# Side-chain swaps in a minibinder against a MaoC-like protein

A tryptophan on a target helix offered both a broad ring to lean on and an NH group for hydrogen bonding. It belonged to a bacterial MaoC-like domain-containing protein, the target of a 90-residue minibinder. All structures and outcomes here were computed, and no binding measurements played any part.

Target sequence: MPLLNQDNLLDLVGQSIGTSSWIKVEQSRIDAFAECTGDRQWIHIDVERARRESPFGAPVAHGFLTLSLLPIATYELLSGLNATQSVNYGIDKLRFMSPVLVGSRVRNHMKLLAAEPREDGWTLLRTENTVEIEGQTKPALVAVSLGLFSWS

Starting binder sequence: SRARELGAQAERILAEAEEVYAQLTPEYQQIFFGVVEGARDVYEFLEENPDLDDEDELDSAELELSVAEDAIAPWRRFLPRYREIVAARR

Folding the sequences together gives this model.
Amino acid sequence: MPLLNQDNLLDLVGQSIGTSSWIKVEQSRIDAFAECTGDRQWIHIDVERARRESPFGAPVAHGFLTLSLLPIATYELLSGLNATQSVNYGIDKLRFMSPVLVGSRVRNHMKLLAAEPREDGWTLLRTENTVEIEGQTKPALVAVSLGLFSWS
Amino acid sequence: SRARELGAQAERILAEAEEVYAQLTPEYQQIFFGVVEGARDVYEFLEENPDLDDEDELDSAELELSVAEDAIAPWRRFLPRYREIVAARR
């Protein structure tokens, strides 16, 4: 597959863009996310209680923490666009699926669903993002993301 | 049809999820609720679309059911331990 760029963008609609690098979700990352957002539910941060009293037997990442890892994966996978401006415009669909246990590695598989150039010189990209959990066949989440890009 | 077979599977998985949910206190229910709702969403979608033949949509529904089913099993195995935890807090 050729690396996605501004010149081949429309030709790659419907195709896989690629797979991002692995990111490890260690407890320190989960704790930082809990502190940042205020979501301190015990299943994420109370290591001893999660080990003993959670059906998962270990702390799990917040679903939104896993979602929040998509931007860095997106920068990696879409770097070939060389856009001068970009906007994280939104998410059309999001489903959290499998829990991400502490110590897991995750990575994103991106498929280009649509590329829509606009009169104002911006292009809207719709991508389907499937976040893999290392060693598992079912994903952590699936998200349809919307990004706006320009090269003005 | 594949849609009807998945619909029957969804109904069974939803019933299993609801059975687990009903045994939990509100604290644990809120952790498990997404499993129930995921199964319910697929069940209702397939009930509304019994002759669906779009393979991408059927693959997506099958994936969601597989995820729900995978989620139920650890919770079933956890229930005996859960009952000990609840009893010990008295």

In the starting model, the binder's helix 2 met that tryptophan, W42, along with target I43 and R49. Helix 3 lay against target R52 to P55 and against a second patch that included R95, M97 and K138. Each variant carried one swap and was compared with the reference, the best design up to that point.

## F78W

With F78W, binding was predicted to be weaker. Binder F78, in helix 3, rested on target E53, S54 and P55, where a helix gives way to a loop. Tryptophan kept these contacts and added a hydrogen bond to the E53 backbone, but binder I31 lost touch with target F56. The larger ring may have disturbed nearby packing in this model. The swap was dropped.

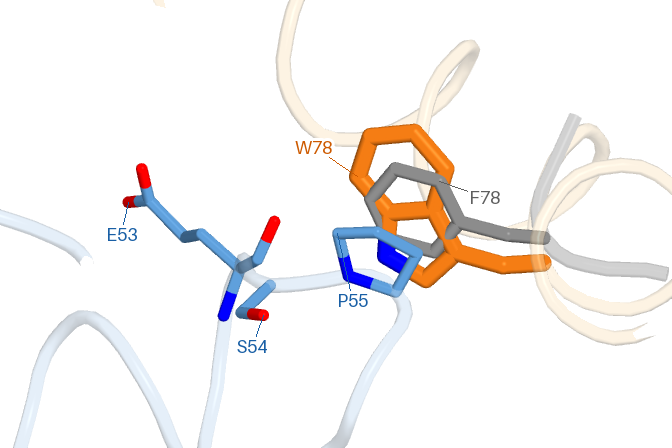
F78W beside target E53, S54 and P55, with the old side chain in gray, the new one in orange and target residues in blue. Dashes in these pictures mark polar contacts in a single prediction; a bond that most other predictions lack is treated as absent in the text.

## F78Y

Against the reference, F78Y came out far worse in predicted binding. Tyrosine only added a hydroxyl to the ring that lay on target E53 to P55, yet the binder could no longer be placed reliably. The hydroxyl may have lacked room or a partner, though there were no trustworthy contacts to confirm this.

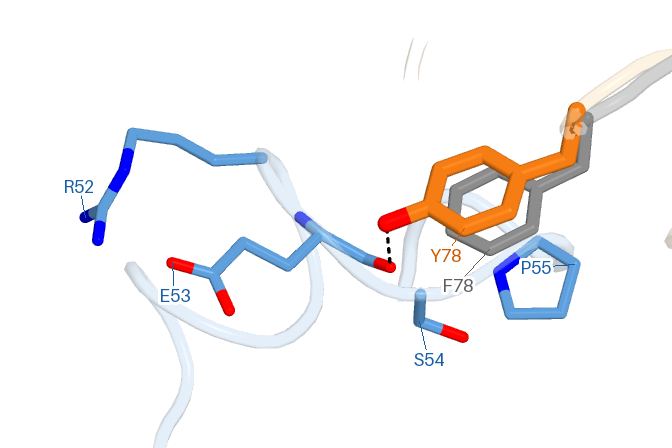
F78Y with target R52, E53, S54 and P55.

## Y28I

Evaluating Y28I showed a large loss in predicted binding. Binder Y28, in helix 2, had leaned on target W42 and hydrogen-bonded to the backbone of E53. Isoleucine has neither a flat ring nor a polar tip, and the model yielded no dependable binding arrangement. Losing both features probably removed an anchor.

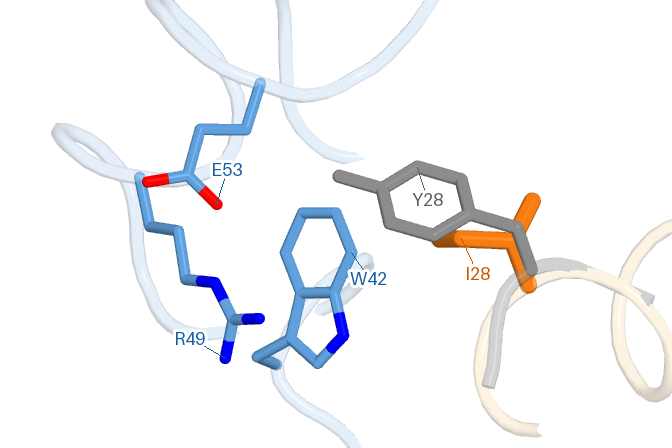
Y28I with target W42, R49 and E53.

## S66Q

The computed verdict on S66Q was essentially unchanged binding. Binder S66, in helix 3, had formed a hydrogen bond with target K138. The longer glutamine lay against that lysine instead, while binder V67 lost its own contact with it. The exchange seemed to be an even one, and serine stayed.

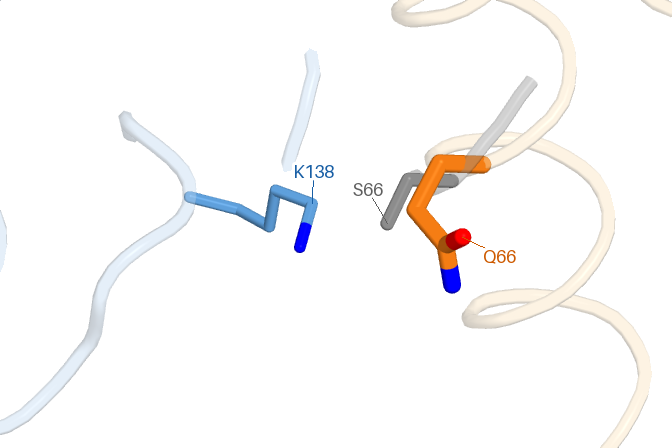
S66Q next to target K138.

## I85N

Making I85N was expected to compromise binding. Binder I85, late in helix 3, had nestled against target E53, whereas asparagine made no lasting contact with the target. A glutamate has a nonpolar stem beneath its charge, which isoleucine probably covered better than a small polar amide could.

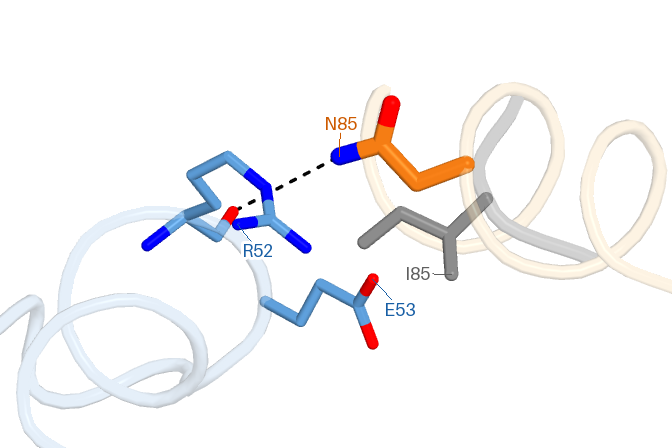
I85N near target R52 and E53.

## I31V

Set against the reference, I31V was predicted to bind less well. Binder I31, in helix 2, touched a hydrophobic cluster formed by target W42, I43 and F56. Valine, one carbon smaller, reached only I43. The full length of isoleucine appeared necessary to meet the aromatic rings.

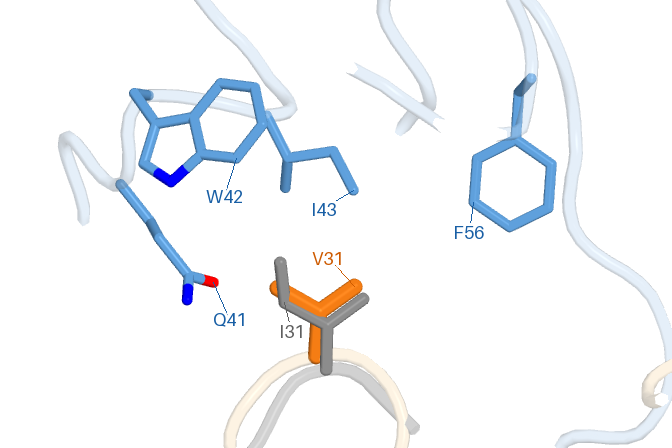
I31V with target Q41, W42, I43 and F56.

## G38D

When G38D was modelled, it neither helped nor hurt binding appreciably. Binder G38, in helix 2, had only grazed target R95, and aspartate formed a salt bridge with it. The cost of stripping water from the charges may have offset their attraction. Glycine was retained.

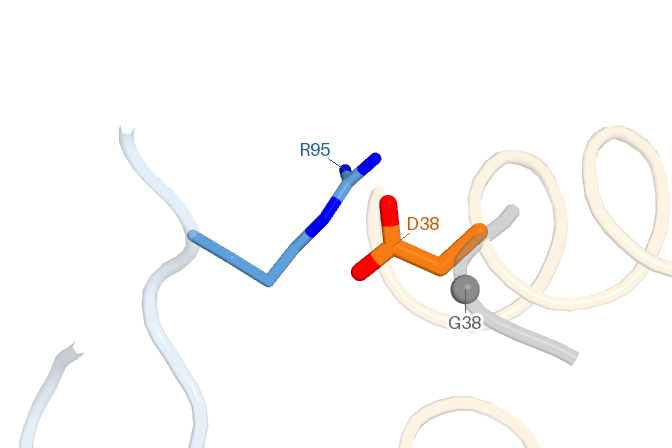
G38D beside target R95.

## V67A

The predicted verdict on V67A was improved binding. Binder V67, in helix 3, sat against target M97 and K138, and alanine still touched both. Elsewhere, binder D41 gained a salt bridge to target R95. The smaller side chain may have let the surfaces settle together more comfortably, and alanine also suits a helix better than branched valine does. This variant became the reference.

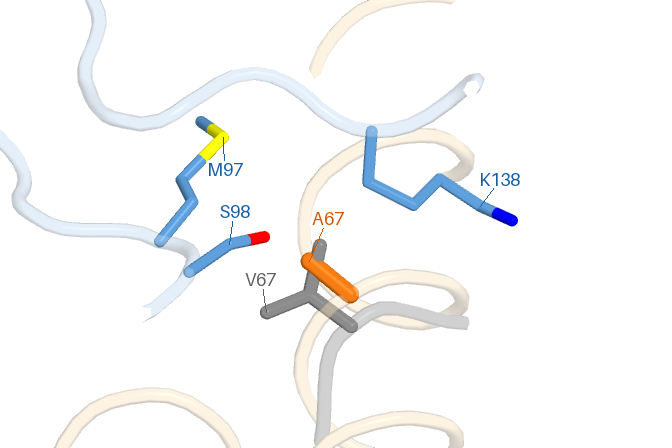
V67A with target M97, S98 and K138.

## I85R

Adding I85R to the new reference was predicted to weaken binding. Isoleucine's contact with target E53 disappeared, and the arginine ended up near target R52, another positive charge. Binder R81 also lost its hydrogen bond to the R52 backbone. Although R81 and binder R89 moved clear of like charges themselves, the lost packing and new repulsion seemed to matter more.

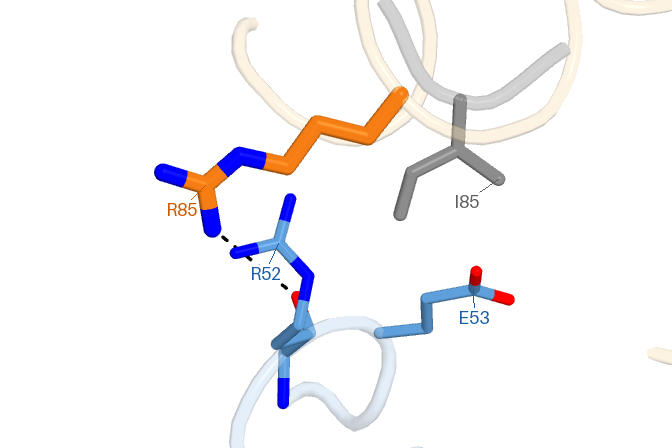
I85R near target R52 and E53.

## I85A

Compared with the reference, I85A gave poorer computed binding. Alanine still touched target E53, but had much less surface to offer than isoleucine. Other changes looked favorable: binder S60 hydrogen-bonded to target K93, binder E64 lay against R95, and binder R81 no longer sat near the charge of R52. They evidently did not compensate. Together, the swaps at position 85 suggested a need for nonpolar bulk.

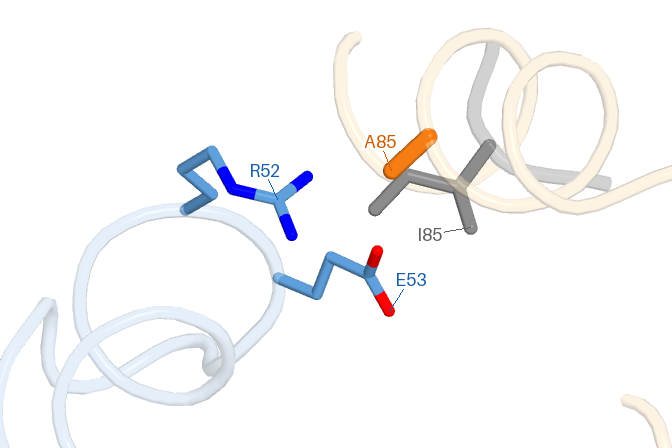
I85A near target R52 and E53.

## R89F

On evaluation, R89F hurt predicted binding. Binder R89, at the end of helix 3, had formed a salt bridge with target E53 while lying near the positive R49. Phenylalanine removed both the attraction and the repulsion, and merely brushed E53. The salt bridge was apparently worth its awkward neighbor.

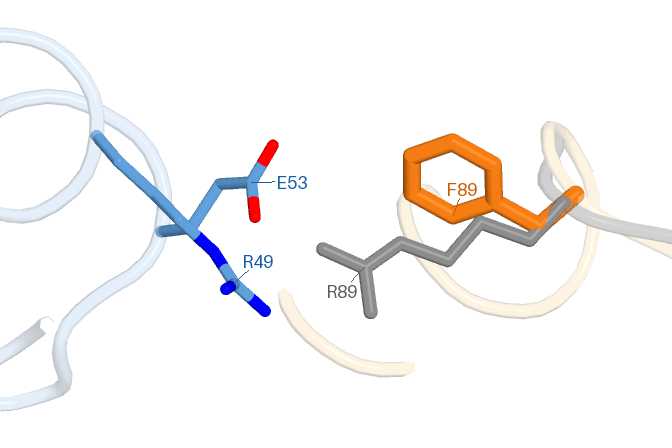
R89F with target R49 and E53.

## W75Y

For W75Y, the modelled verdict was sharply reduced binding. Binder W75, in helix 3, rested on target P55, a typical pairing of an aromatic ring with proline. Tyrosine kept that contact and also reached F56, so the contacts did not explain the loss. The larger indole may have covered the proline better or supported the binder's own fold.

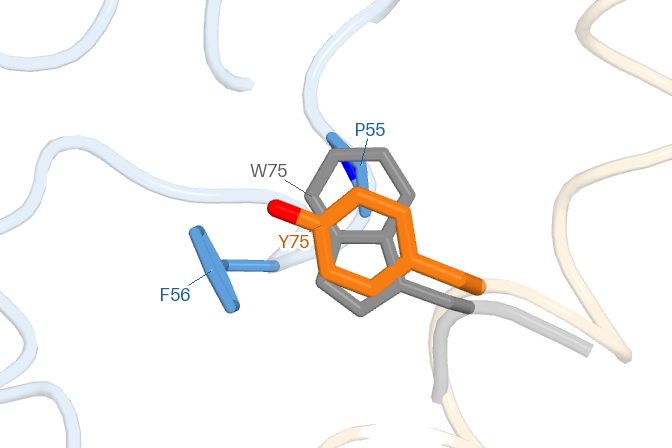
W75Y against target P55 and F56.

## P74R

With P74R in place, binding was expected to improve. Binder P74, in helix 3, had scarcely reached target P55. Arginine lay across both P55 and F56, and binder E64 gained packing against target R95. No new salt bridge appeared, so the benefit probably came from the arginine's long stem and flat end covering the nonpolar loop. Removing proline may also have eased the helix. The reference now carried V67A+P74R.

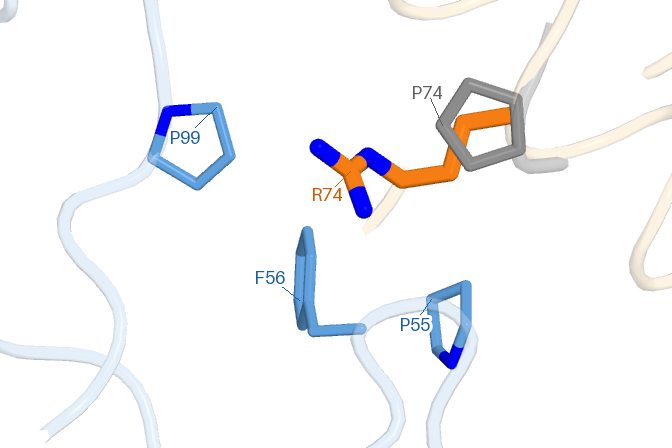
P74R with target P55, F56 and P99.

## F33L

Relative to that reference, F33L was about equivalent in predicted binding. Neither phenylalanine nor leucine at this helix 2 position kept up any contact with the target. Exchanging one hydrophobic residue for another away from the interface plausibly left the binding surface alone. The swap was not kept.

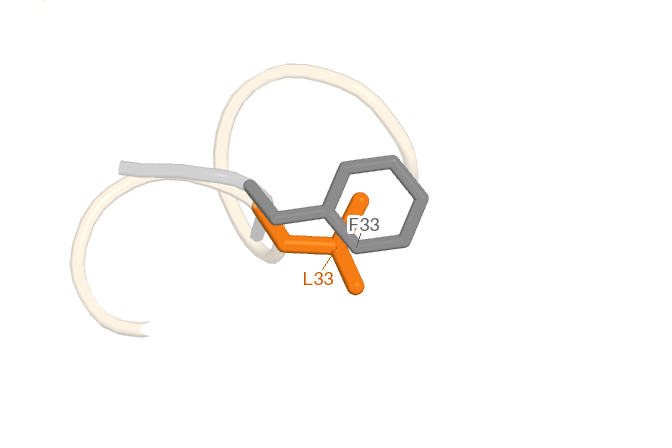
F33L, with no target residue near enough to be drawn.

## F78L

Modelling F78L showed that it hurt binding severely. Leucine retained phenylalanine's contacts with target S54 and P55 but missed E53, and binder I31 lost target F56. New packing of binder S66 on target K138, and of binder R74 on P99, did not make up for this. A flat ring seemed to span this stretch better than a branched side chain.

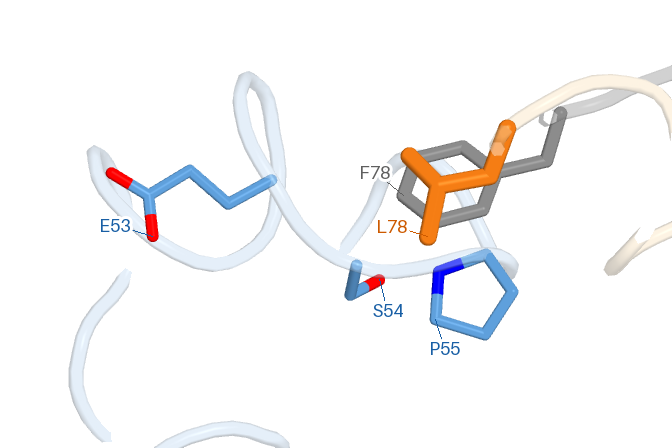
F78L beside target E53, S54 and P55.

## F78W on the V67A+P74R reference

In this setting, the predicted verdict on F78W was little change in binding. Tryptophan again matched phenylalanine's contacts with target E53, S54 and P55, but now hydrogen-bonded to the S54 backbone, and the contact between binder I31 and target F56 survived. That may explain why it was tolerated here and not earlier, a reminder that a swap's effect can depend on the surrounding sequence. Phenylalanine stayed.

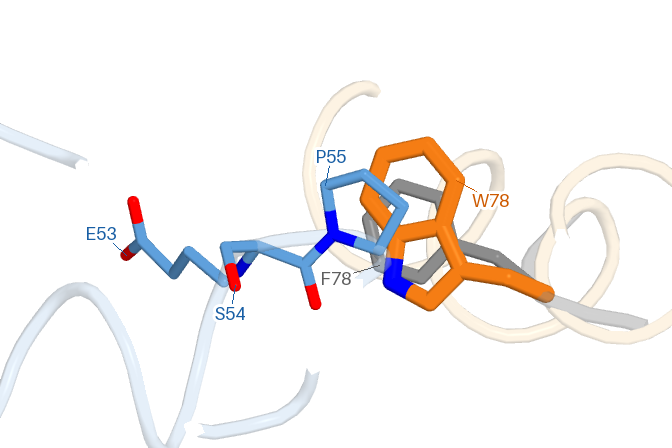
F78W in the V67A+P74R binder, with target E53, S54 and P55.

## Y28F

Making Y28F was predicted to compromise binding. Phenylalanine still leaned on target W42, but tyrosine's hydrogen bond to the E53 backbone was gone. Because only the hydroxyl was removed, this variant pointed to a real contribution from that bond. The more severe result with isoleucine suggested that the ring mattered too.

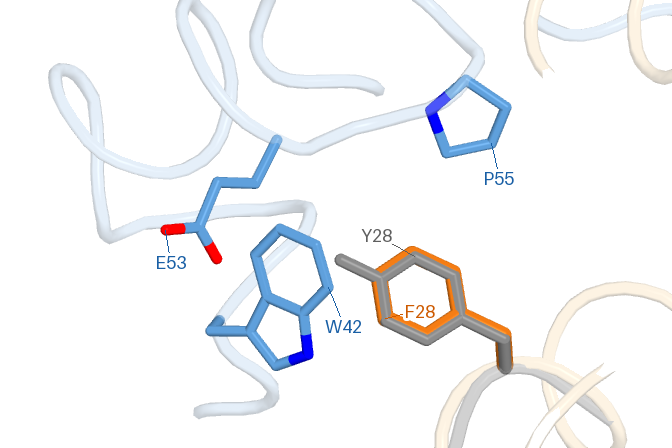
Y28F with target W42, E53 and P55.

## The resulting design

The best design was V67A+P74R, predicted to bind far better than the starting binder and modelled with a confident interface.

Final binder sequence: SRARELGAQAERILAEAEEVYAQLTPEYQQIFFGVVEGARDVYEFLEENPDLDDEDELDSAELELSAAEDAIARWRRFLPRYREIVAARR

In its model, binder A67 touched only target M97, and the salt bridge from binder D41 to target R95 was absent, so that bridge was not a dependable explanation for the gain from V67A.

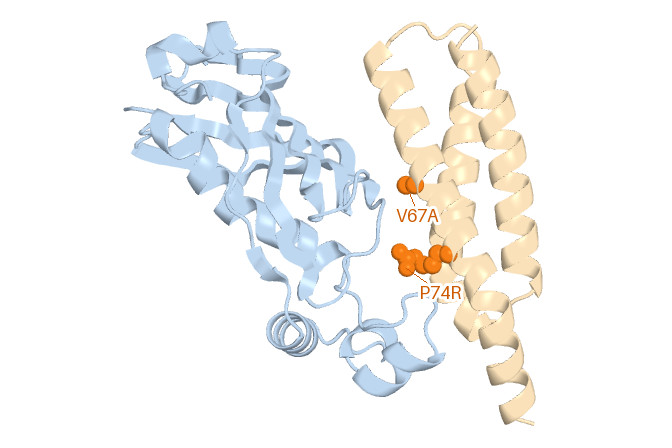
The whole final complex, with the target in pale blue, the binder in pale orange and the side chains that differ from the start as orange spheres.

## What this target wants from a binder

The predictions favored close nonpolar coverage of target W42, I43 and the stretch from E53 to F56. On binder helix 2, that meant tyrosine at 28, for both ring and hydroxyl, and isoleucine at 31. On helix 3, it meant a long arginine at 74, tryptophan at 75, phenylalanine at 78 and bulky, nonpolar isoleucine at 85. Against target M97, a small alanine at binder position 67 was preferred to valine.

Binder R89 was favored as a charged partner for target E53. The salt bridges from binder E27, E64 and D70 to target R49, R95 and K138, respectively, were present in the final model but never tested by a swap. Neither was the packing of binder L63 on target M97 and P139.

The predictions argued against shrinking binder residues 28, 31, 75, 78 or 85, against tyrosine at 78, and against another positive charge beside target R52. Extra polar contacts, as from G38D or F78W, brought no computed gain, while the swaps that helped appeared to refine the fit.